Biochemist: The target is a bacterial plasmid stabilization system protein: MTPPRHRVIVRTEAEADLGDAAVWYEQKEPGLGRQFLVEIETAIVGAAENPFRYPCLRRKPEVRRVLLKRFPYRVFFIRRSDAIVVFRVLHGARHDREWRGNLPKD

The starting binder is an antibody Fv, numbered sequentially along each chain: VH: EVQLVESGGGLVQPGGSLRLSCAASGFTISRYSMHWVRQAPGKGLEWVAEFVPGLGAIYYADSVKGRFTISADTSKNTAYLQMNSLRAEDTAVYYCARAPNPILVLDSYGGLDYWGQGTLVTVSS VL: DIQMTQSPSSLSASVGDRVTITCRASQSIDRYFAWYQQKPGKAPKLLIYSATTLQSGVPSRFSGSRSGTDFTLTISSLQPEDFATYYCQQFSSTTLTFGQGTKVEIK

Computed backbone of the complex, before any changes:
Amino acid sequence: MTPPRHRVIVRTEAEADLGDAAVWYEQKEPGLGRQFLVEIETAIVGAAENPFRYPCLRRKPEVRRVLLKRFPYRVFFIRRSDAIVVFRVLHGARHDREWRGNLPKD
Amino acid sequence: EVQLVESGGGLVQPGGSLRLSCAASGFTISRYSMHWVRQAPGKGLEWVAEFVPGLGAIYYADSVKGRFTISADTSKNTAYLQMNSLRAEDTAVYYCARAPNPILVLDSYGGLDYWGQGTLVTVSS
Amino acid sequence: DIQMTQSPSSLSASVGDRVTITCRASQSIDRYFAWYQQKPGKAPKLLIYSATTLQSGVPSRFSGSRSGTDFTLTISSLQPEDFATYYCQQFSSTTLTFGQGTKVEIK
């Protein structure tokens, strides 16, 4: 039996973050919003495959962060036993309290 | 059950206009990227247009830019292709198809997973 | 635009044969790639997405592989229902392109 990768749960707040960023990039250049979303998916898939390779910012709940390579964005997720919960996707200039106030209770 | 049903094809003279409809059932079109793909008689597949809800993105093949417009009516769960200034080379079966909405991150690697039956557009004198 | 070059354009095969179809992208497209099957008078049907992932309901005799910009569809043991035209597609850019198709005919 192969170990399964973690399930991916994307919270409504993170979906809104993704949409806002993708629309902004698409308005700057046709196709750029799509490229942003592709890099987001790559990042989230990588986190689901091995969440432990990403820095742990908080232990309870276990919050970790993925930095995008081509876009100045951070993906915040909580690792659970069988899932990762992506709860915010924030520009690198945004203050840390923006994600601390949105932690999932589960 | 997911279904896509195209309608609105027919015979039209060069320079004319036609509007194709794609009625969707079994899913909500706002949650997917909607595509039009055409196939000229005896030829291969040619992508025509894509509409990505939420992103506000609309993309067209160069061969149809400025002449075709993709749109959708979420209240009717229907996508449309307005075709203007039609040419003989636009003669084809037109399929609508869906793909995962790229804003729904896990689905961005998916292909065109459901297709309609197609509607024939013939542009001739 | 990204060109997708399929090979061969047609082939003849018998039931039980192993069939291999290749598609080359003119530039890197990562795994934004799919294979489709189309029978005469019917719409195309998705076989494989993400270069290697089998679509639900597609028989396990179909498989996809990727090496750089080269993509391969393999049918391990051809069945009567597999005589069709096969298309590759890239969706890495804002302009999607299909290969020209490969017709698989009964010998």

How does it sit?

Structural biologist: The prediction cannot place it confidently. All structures and effects here are computed, with the interface judged from models rather than measurements.

Biochemist: What does heavy-chain S33T + P102T do?

Structural biologist: Predicted affinity decreases. Enlarging Ser33 in CDR-H1 and removing the rigid Pro102 from CDR-H3 leaves the placement uncertain, so contacts offer no explanation.

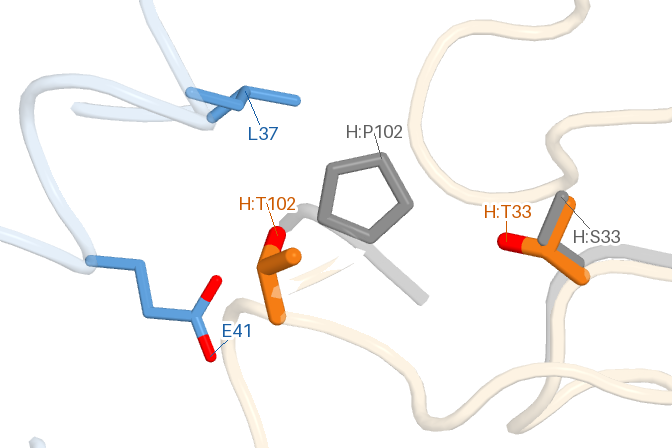
Heavy-chain S33T + P102T is superimposed near target Leu37 and Glu41, with old side chains gray, new ones orange and target residues blue. Each close-up shows one of several predicted models, with close polar atoms joined by dashes; the text follows the consensus of the predictions, so the two can differ.

Biochemist: And heavy-chain L55I + L106Y?

Structural biologist: Predicted affinity is lower than at the start. These substitutions move a branch in CDR-H2 and add a phenol to CDR-H3, but no dependable interface emerges.

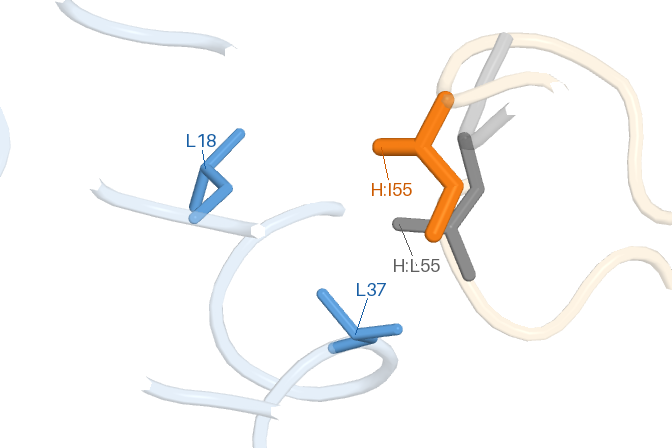
Heavy-chain L55I is superimposed near target Leu18 and Leu37.

Biochemist: What about heavy-chain V52P + G54V?

Structural biologist: Again, predicted affinity decreases. Both probably restrict the CDR-H2 backbone, though without a settled pose the cause is unclear.

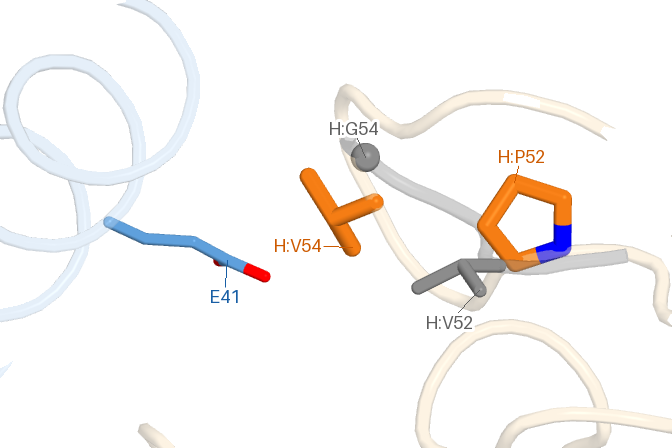
Heavy-chain V52P + G54V is superimposed near target Glu41.

Biochemist: How does heavy-chain G54F + L106F fare?

Structural biologist: Predicted affinity increases, and a confident pose appears. Heavy-chain Phe54 rests on target Leu37, while Phe106 lies against Val8 on a strand and the helical Glu41, Ile44 and Val45. Covering these largely nonpolar patches plausibly anchors both loops, though neither ring is tested alone. This becomes the current lead.

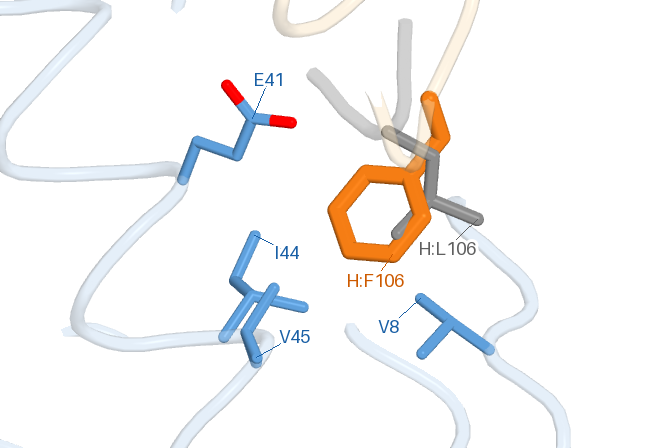
Heavy-chain L106F is shown with target Val8, Glu41, Ile44 and Val45.

Biochemist: On that background, what of heavy-chain D107Y + S108N?

Structural biologist: Predicted affinity is lower. In the current lead, these CDR-H3 residues meet target Glu41, Asp107 through a backbone hydrogen bond and Ser108 only glancingly. The variant has no reliable pose, perhaps because the new side chains disturb the loop's shape.

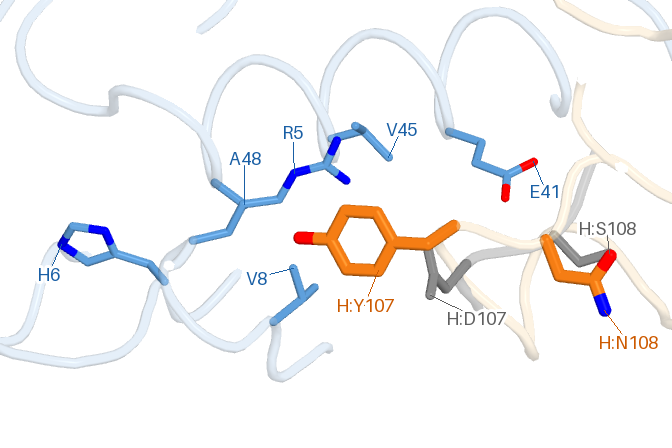
Heavy-chain D107Y + S108N is shown with target residues including Val8, Glu41 and Val45.

Biochemist: And heavy-chain F54L + S108H?

Structural biologist: That decreases predicted affinity. The ring on target Leu37 gives way to a smaller side chain, a histidine replaces the serine beside Glu41, and the placement becomes uncertain. Either could be responsible.

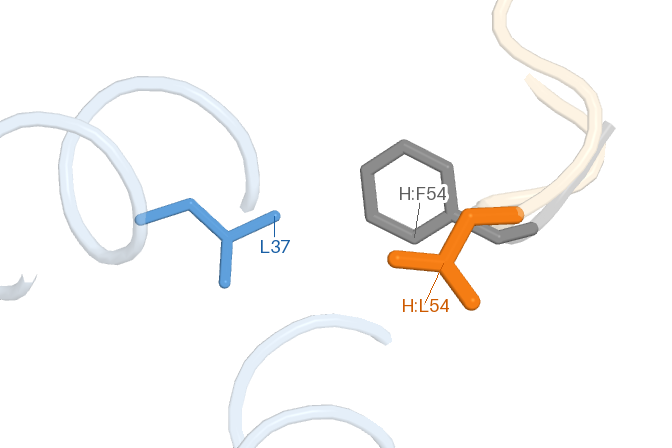
Heavy-chain F54L is shown with target Leu37.

Biochemist: What happens with heavy-chain Y59S + F106V?

Structural biologist: Predicted affinity decreases sharply, and the pose is lost. Heavy-chain Tyr59 in CDR-H2 hydrogen-bonds to target Glu26 in the current lead, and Phe106 covers the patch around Ile44. Serine and valine may be too short to do those jobs.

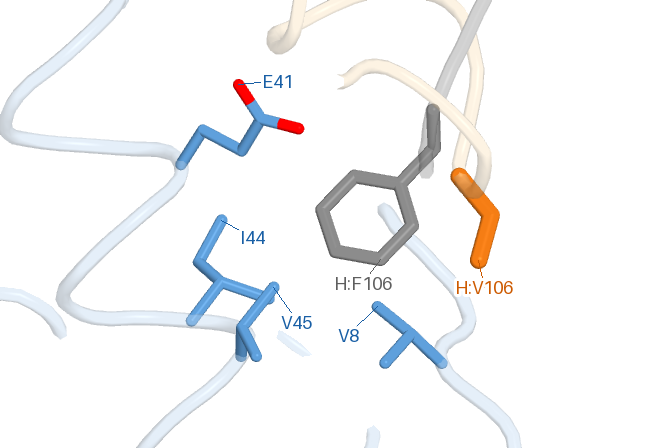
Heavy-chain F106V is shown with target Val8, Glu41, Ile44 and Val45.

Biochemist: What about heavy-chain Y59F + Y109R?

Structural biologist: Predicted affinity is far lower, with no settled pose. Phenylalanine lacks the hydroxyl for bonding to target Glu26, and arginine replaces a CDR-H3 ring lying against Glu41. A positive charge near that glutamate is evidently not enough to sustain this pair.

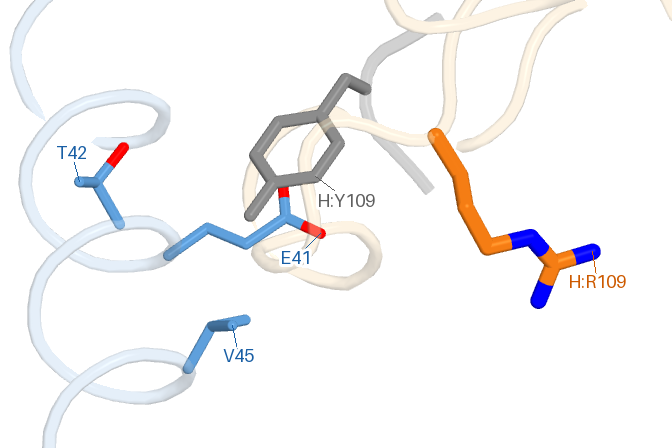
Heavy-chain Y109R is superimposed near target Glu41, Thr42 and Val45.

Biochemist: And heavy-chain Y59H + D107N?

Structural biologist: Predicted affinity decreases. The original residues hydrogen-bond to target Glu26 and Glu41, respectively, and the variant cannot be placed confidently. Histidine may not match tyrosine's reach, but the asparagine's effect is mixed in.

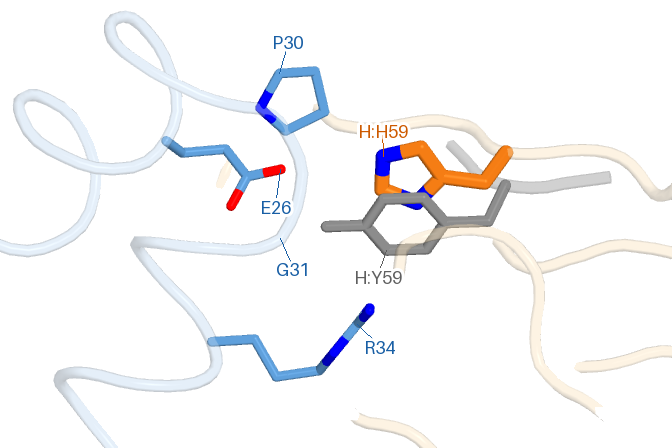
Heavy-chain Y59H is shown with target Glu26, Pro30, Gly31 and Arg34.

Biochemist: How does heavy-chain I103V + S108M do?

Structural biologist: Predicted affinity increases greatly. In CDR-H3, Val103 keeps isoleucine's contacts with target Leu18, Leu37 and Ile40, adding packing and a backbone hydrogen bond to Glu41. Where serine only grazed Glu41, Met108 lies against it and Val38 and makes another backbone hydrogen bond to Glu41. Together, the smaller valine and flexible methionine may seat the loop better.

Elsewhere, heavy-chain Arg31 gains a salt bridge to target Glu15 and Phe54 reaches Leu18, while light-chain Tyr32 leaves target Val38. Both substitutions join the current lead.

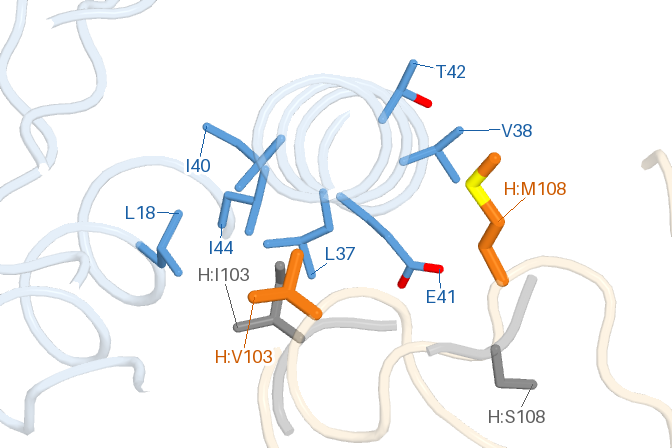
Heavy-chain I103V + S108M is shown with target residues including Leu18, Leu37, Val38, Ile40 and Glu41.

Biochemist: What does heavy-chain L55Y + D107N give?

Structural biologist: Higher predicted affinity. Heavy-chain Leu55 touched target Ala22, Gly33 and Arg34; tyrosine keeps these and extends to Val23, Glu26 and Leu37. A flat ring plausibly suits the room left by alanine and glycine. Heavy-chain Tyr59 also gains packing against Glu26. Asn107 preserves the backbone hydrogen bond to target Glu41 while removing a potentially repulsive charge. Their shares are unresolved, and both enter the current lead.

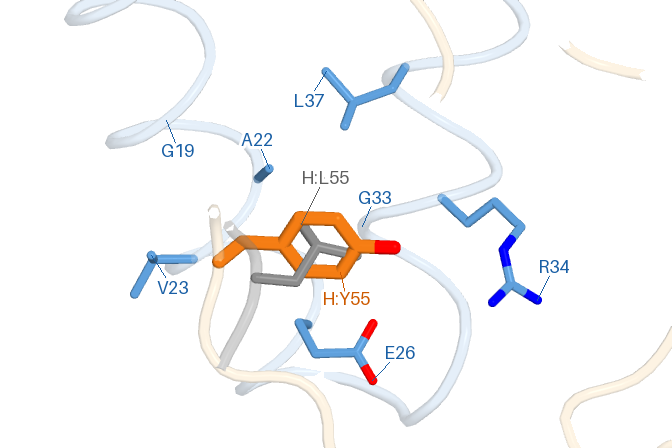
Heavy-chain L55Y is shown with target residues including Ala22, Val23, Glu26, Gly33, Arg34 and Leu37.

Biochemist: And heavy-chain F54G + P102T?

Structural biologist: Predicted affinity is much lower. In the current lead, Phe54 covers target Leu18, Gly19 and Leu37, and Pro102 meets Leu37 and Val38. The pose becomes unreliable, possibly because the pair strips nonpolar contact and loosens both loops.

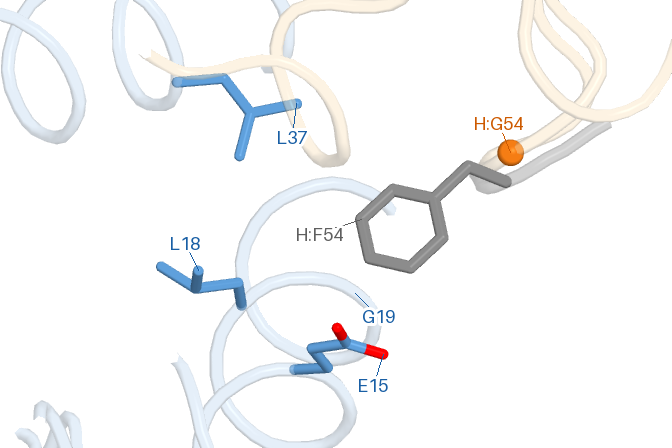
Heavy-chain F54G is shown with target Glu15, Leu18, Gly19 and Leu37.

Biochemist: What about heavy-chain E50S + N107I?

Structural biologist: There is a large decrease in predicted affinity. Neither residue at position 50 in CDR-H2 touches the target consistently, and Ile107 retains the backbone hydrogen bond to Glu41. Heavy-chain Tyr59 loses its packing on target Pro30, while light-chain Tyr32 regains target Val38. These small shifts do not explain such a loss.

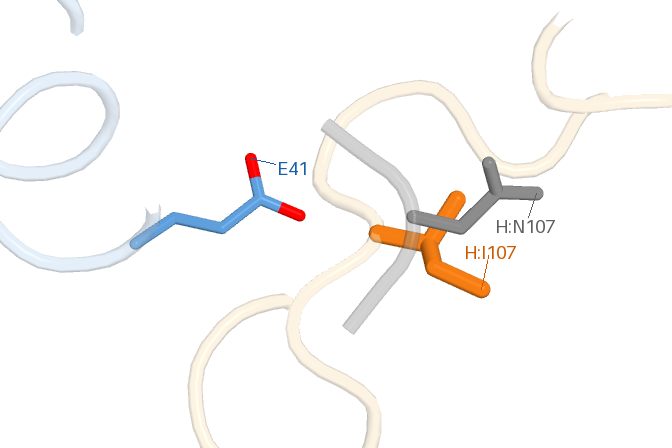
Heavy-chain N107I is shown with target Glu41.

Biochemist: How does heavy-chain Y55P + A57S fare?

Structural biologist: Predicted affinity decreases steeply, leaving no confident placement. Proline removes the ring spanning target Ala22 to Leu37 and may bend CDR-H2, while serine adds a hydroxyl where Ala57 rested against target Glu26. Either might unseat the loop.

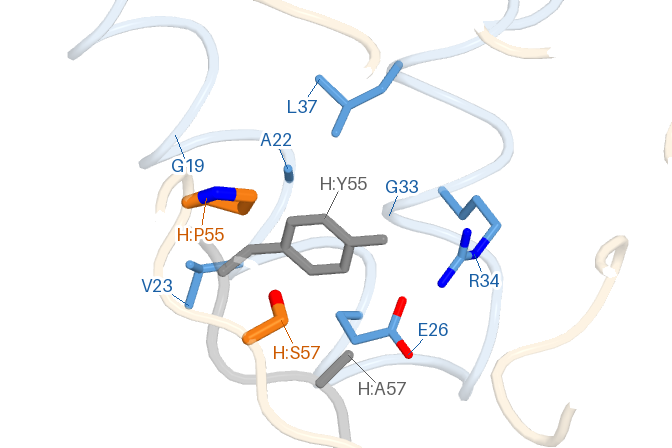
Heavy-chain Y55P + A57S is shown with target residues including Ala22, Glu26, Arg34 and Leu37.

Biochemist: And heavy-chain V105S + F106L?

Structural biologist: Predicted affinity is essentially unchanged. In CDR-H3, Val105 only brushed target Glu41, and serine makes no steady contact. Leu106 keeps target Val8 and Glu41 but gives up Val10, Ile44 and Val45, so the ring's wider reach seems dispensable in this combination. The current lead stays.

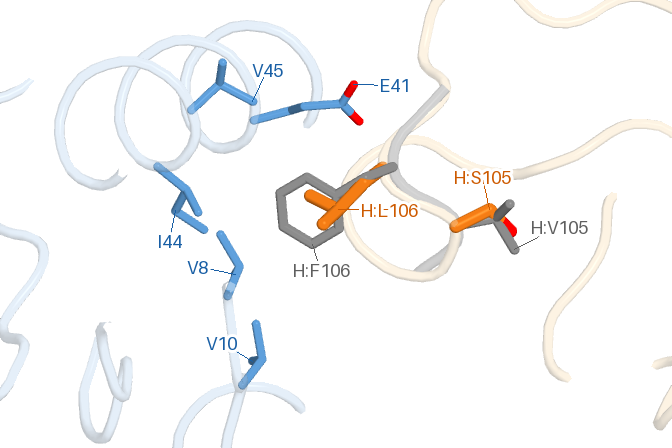
Heavy-chain V105S + F106L is shown with target Val8, Val10, Glu41, Ile44 and Val45.

Biochemist: What of heavy-chain Y55W + M108Y?

Structural biologist: Predicted affinity is far lower, and the pose is uncertain. Tryptophan enlarges the ring beside target Ala22 and Gly33, and a rigid tyrosine replaces the methionine against Val38 and Glu41. Crowding at either site is plausible.

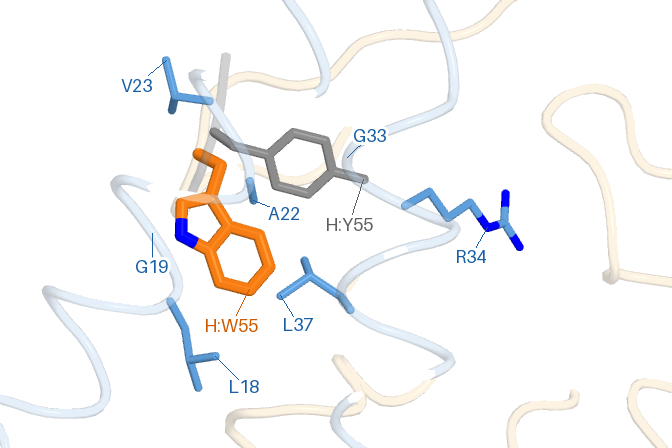
Heavy-chain Y55W is shown with target residues including Ala22, Val23, Gly33, Arg34 and Leu37.

Biochemist: Which design comes out best?

Structural biologist: The one carrying heavy-chain G54F + L55Y + I103V + L106F + D107N + S108M, with a confident interface and far higher predicted affinity than the start: VH: EVQLVESGGGLVQPGGSLRLSCAASGFTISRYSMHWVRQAPGKGLEWVAEFVPFYGAIYYADSVKGRFTISADTSKNTAYLQMNSLRAEDTAVYYCARAPNPVLVFNMYGGLDYWGQGTLVTVSS VL: DIQMTQSPSSLSASVGDRVTITCRASQSIDRYFAWYQQKPGKAPKLLIYSATTLQSGVPSRFSGSRSGTDFTLTISSLQPEDFATYYCQQFSSTTLTFGQGTKVEIK

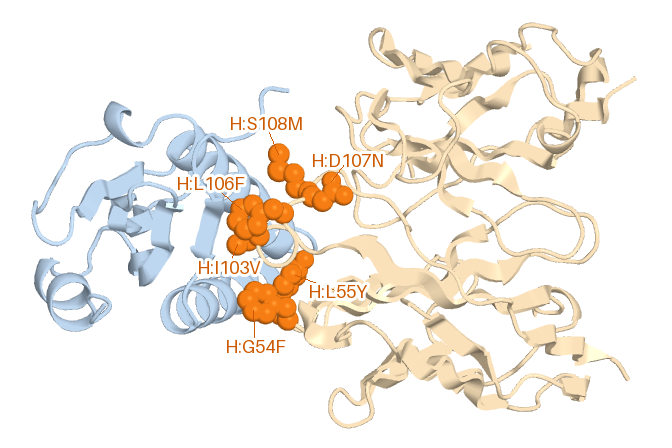
The final complex shows the target in pale blue, the binder in pale orange and side chains differing from the start as orange spheres.

Biochemist: What does this target want from a binder?

Structural biologist: The predictions favor nonpolar cover over its helical face around Leu18, Leu37 and Val38, with hydrogen bonds or a salt bridge to the surrounding glutamates. In CDR-H2, that means rings at heavy-chain Phe54 and Tyr55, plus Tyr59, whose ring and hydroxyl together engage target Glu26, Pro30 and the Gly31 backbone. In CDR-H1, Arg31 complements target Glu15.

In CDR-H3, they favor compact Pro102 and Val103, flexible Met108 and a small polar residue such as Asn107, with positions 103, 107 and 108 making backbone hydrogen bonds to target Glu41. Position 106 suits a sizable hydrophobe, phenylalanine or apparently leucine, facing target Val8.

The predictions disfavor pairs that shrink Phe54, replace Tyr59 or Pro102, or put proline or tryptophan at 55, tyrosine or isoleucine at 107, or a ring at 108. Since every trial changes two residues, these preferences remain inferences at any single position.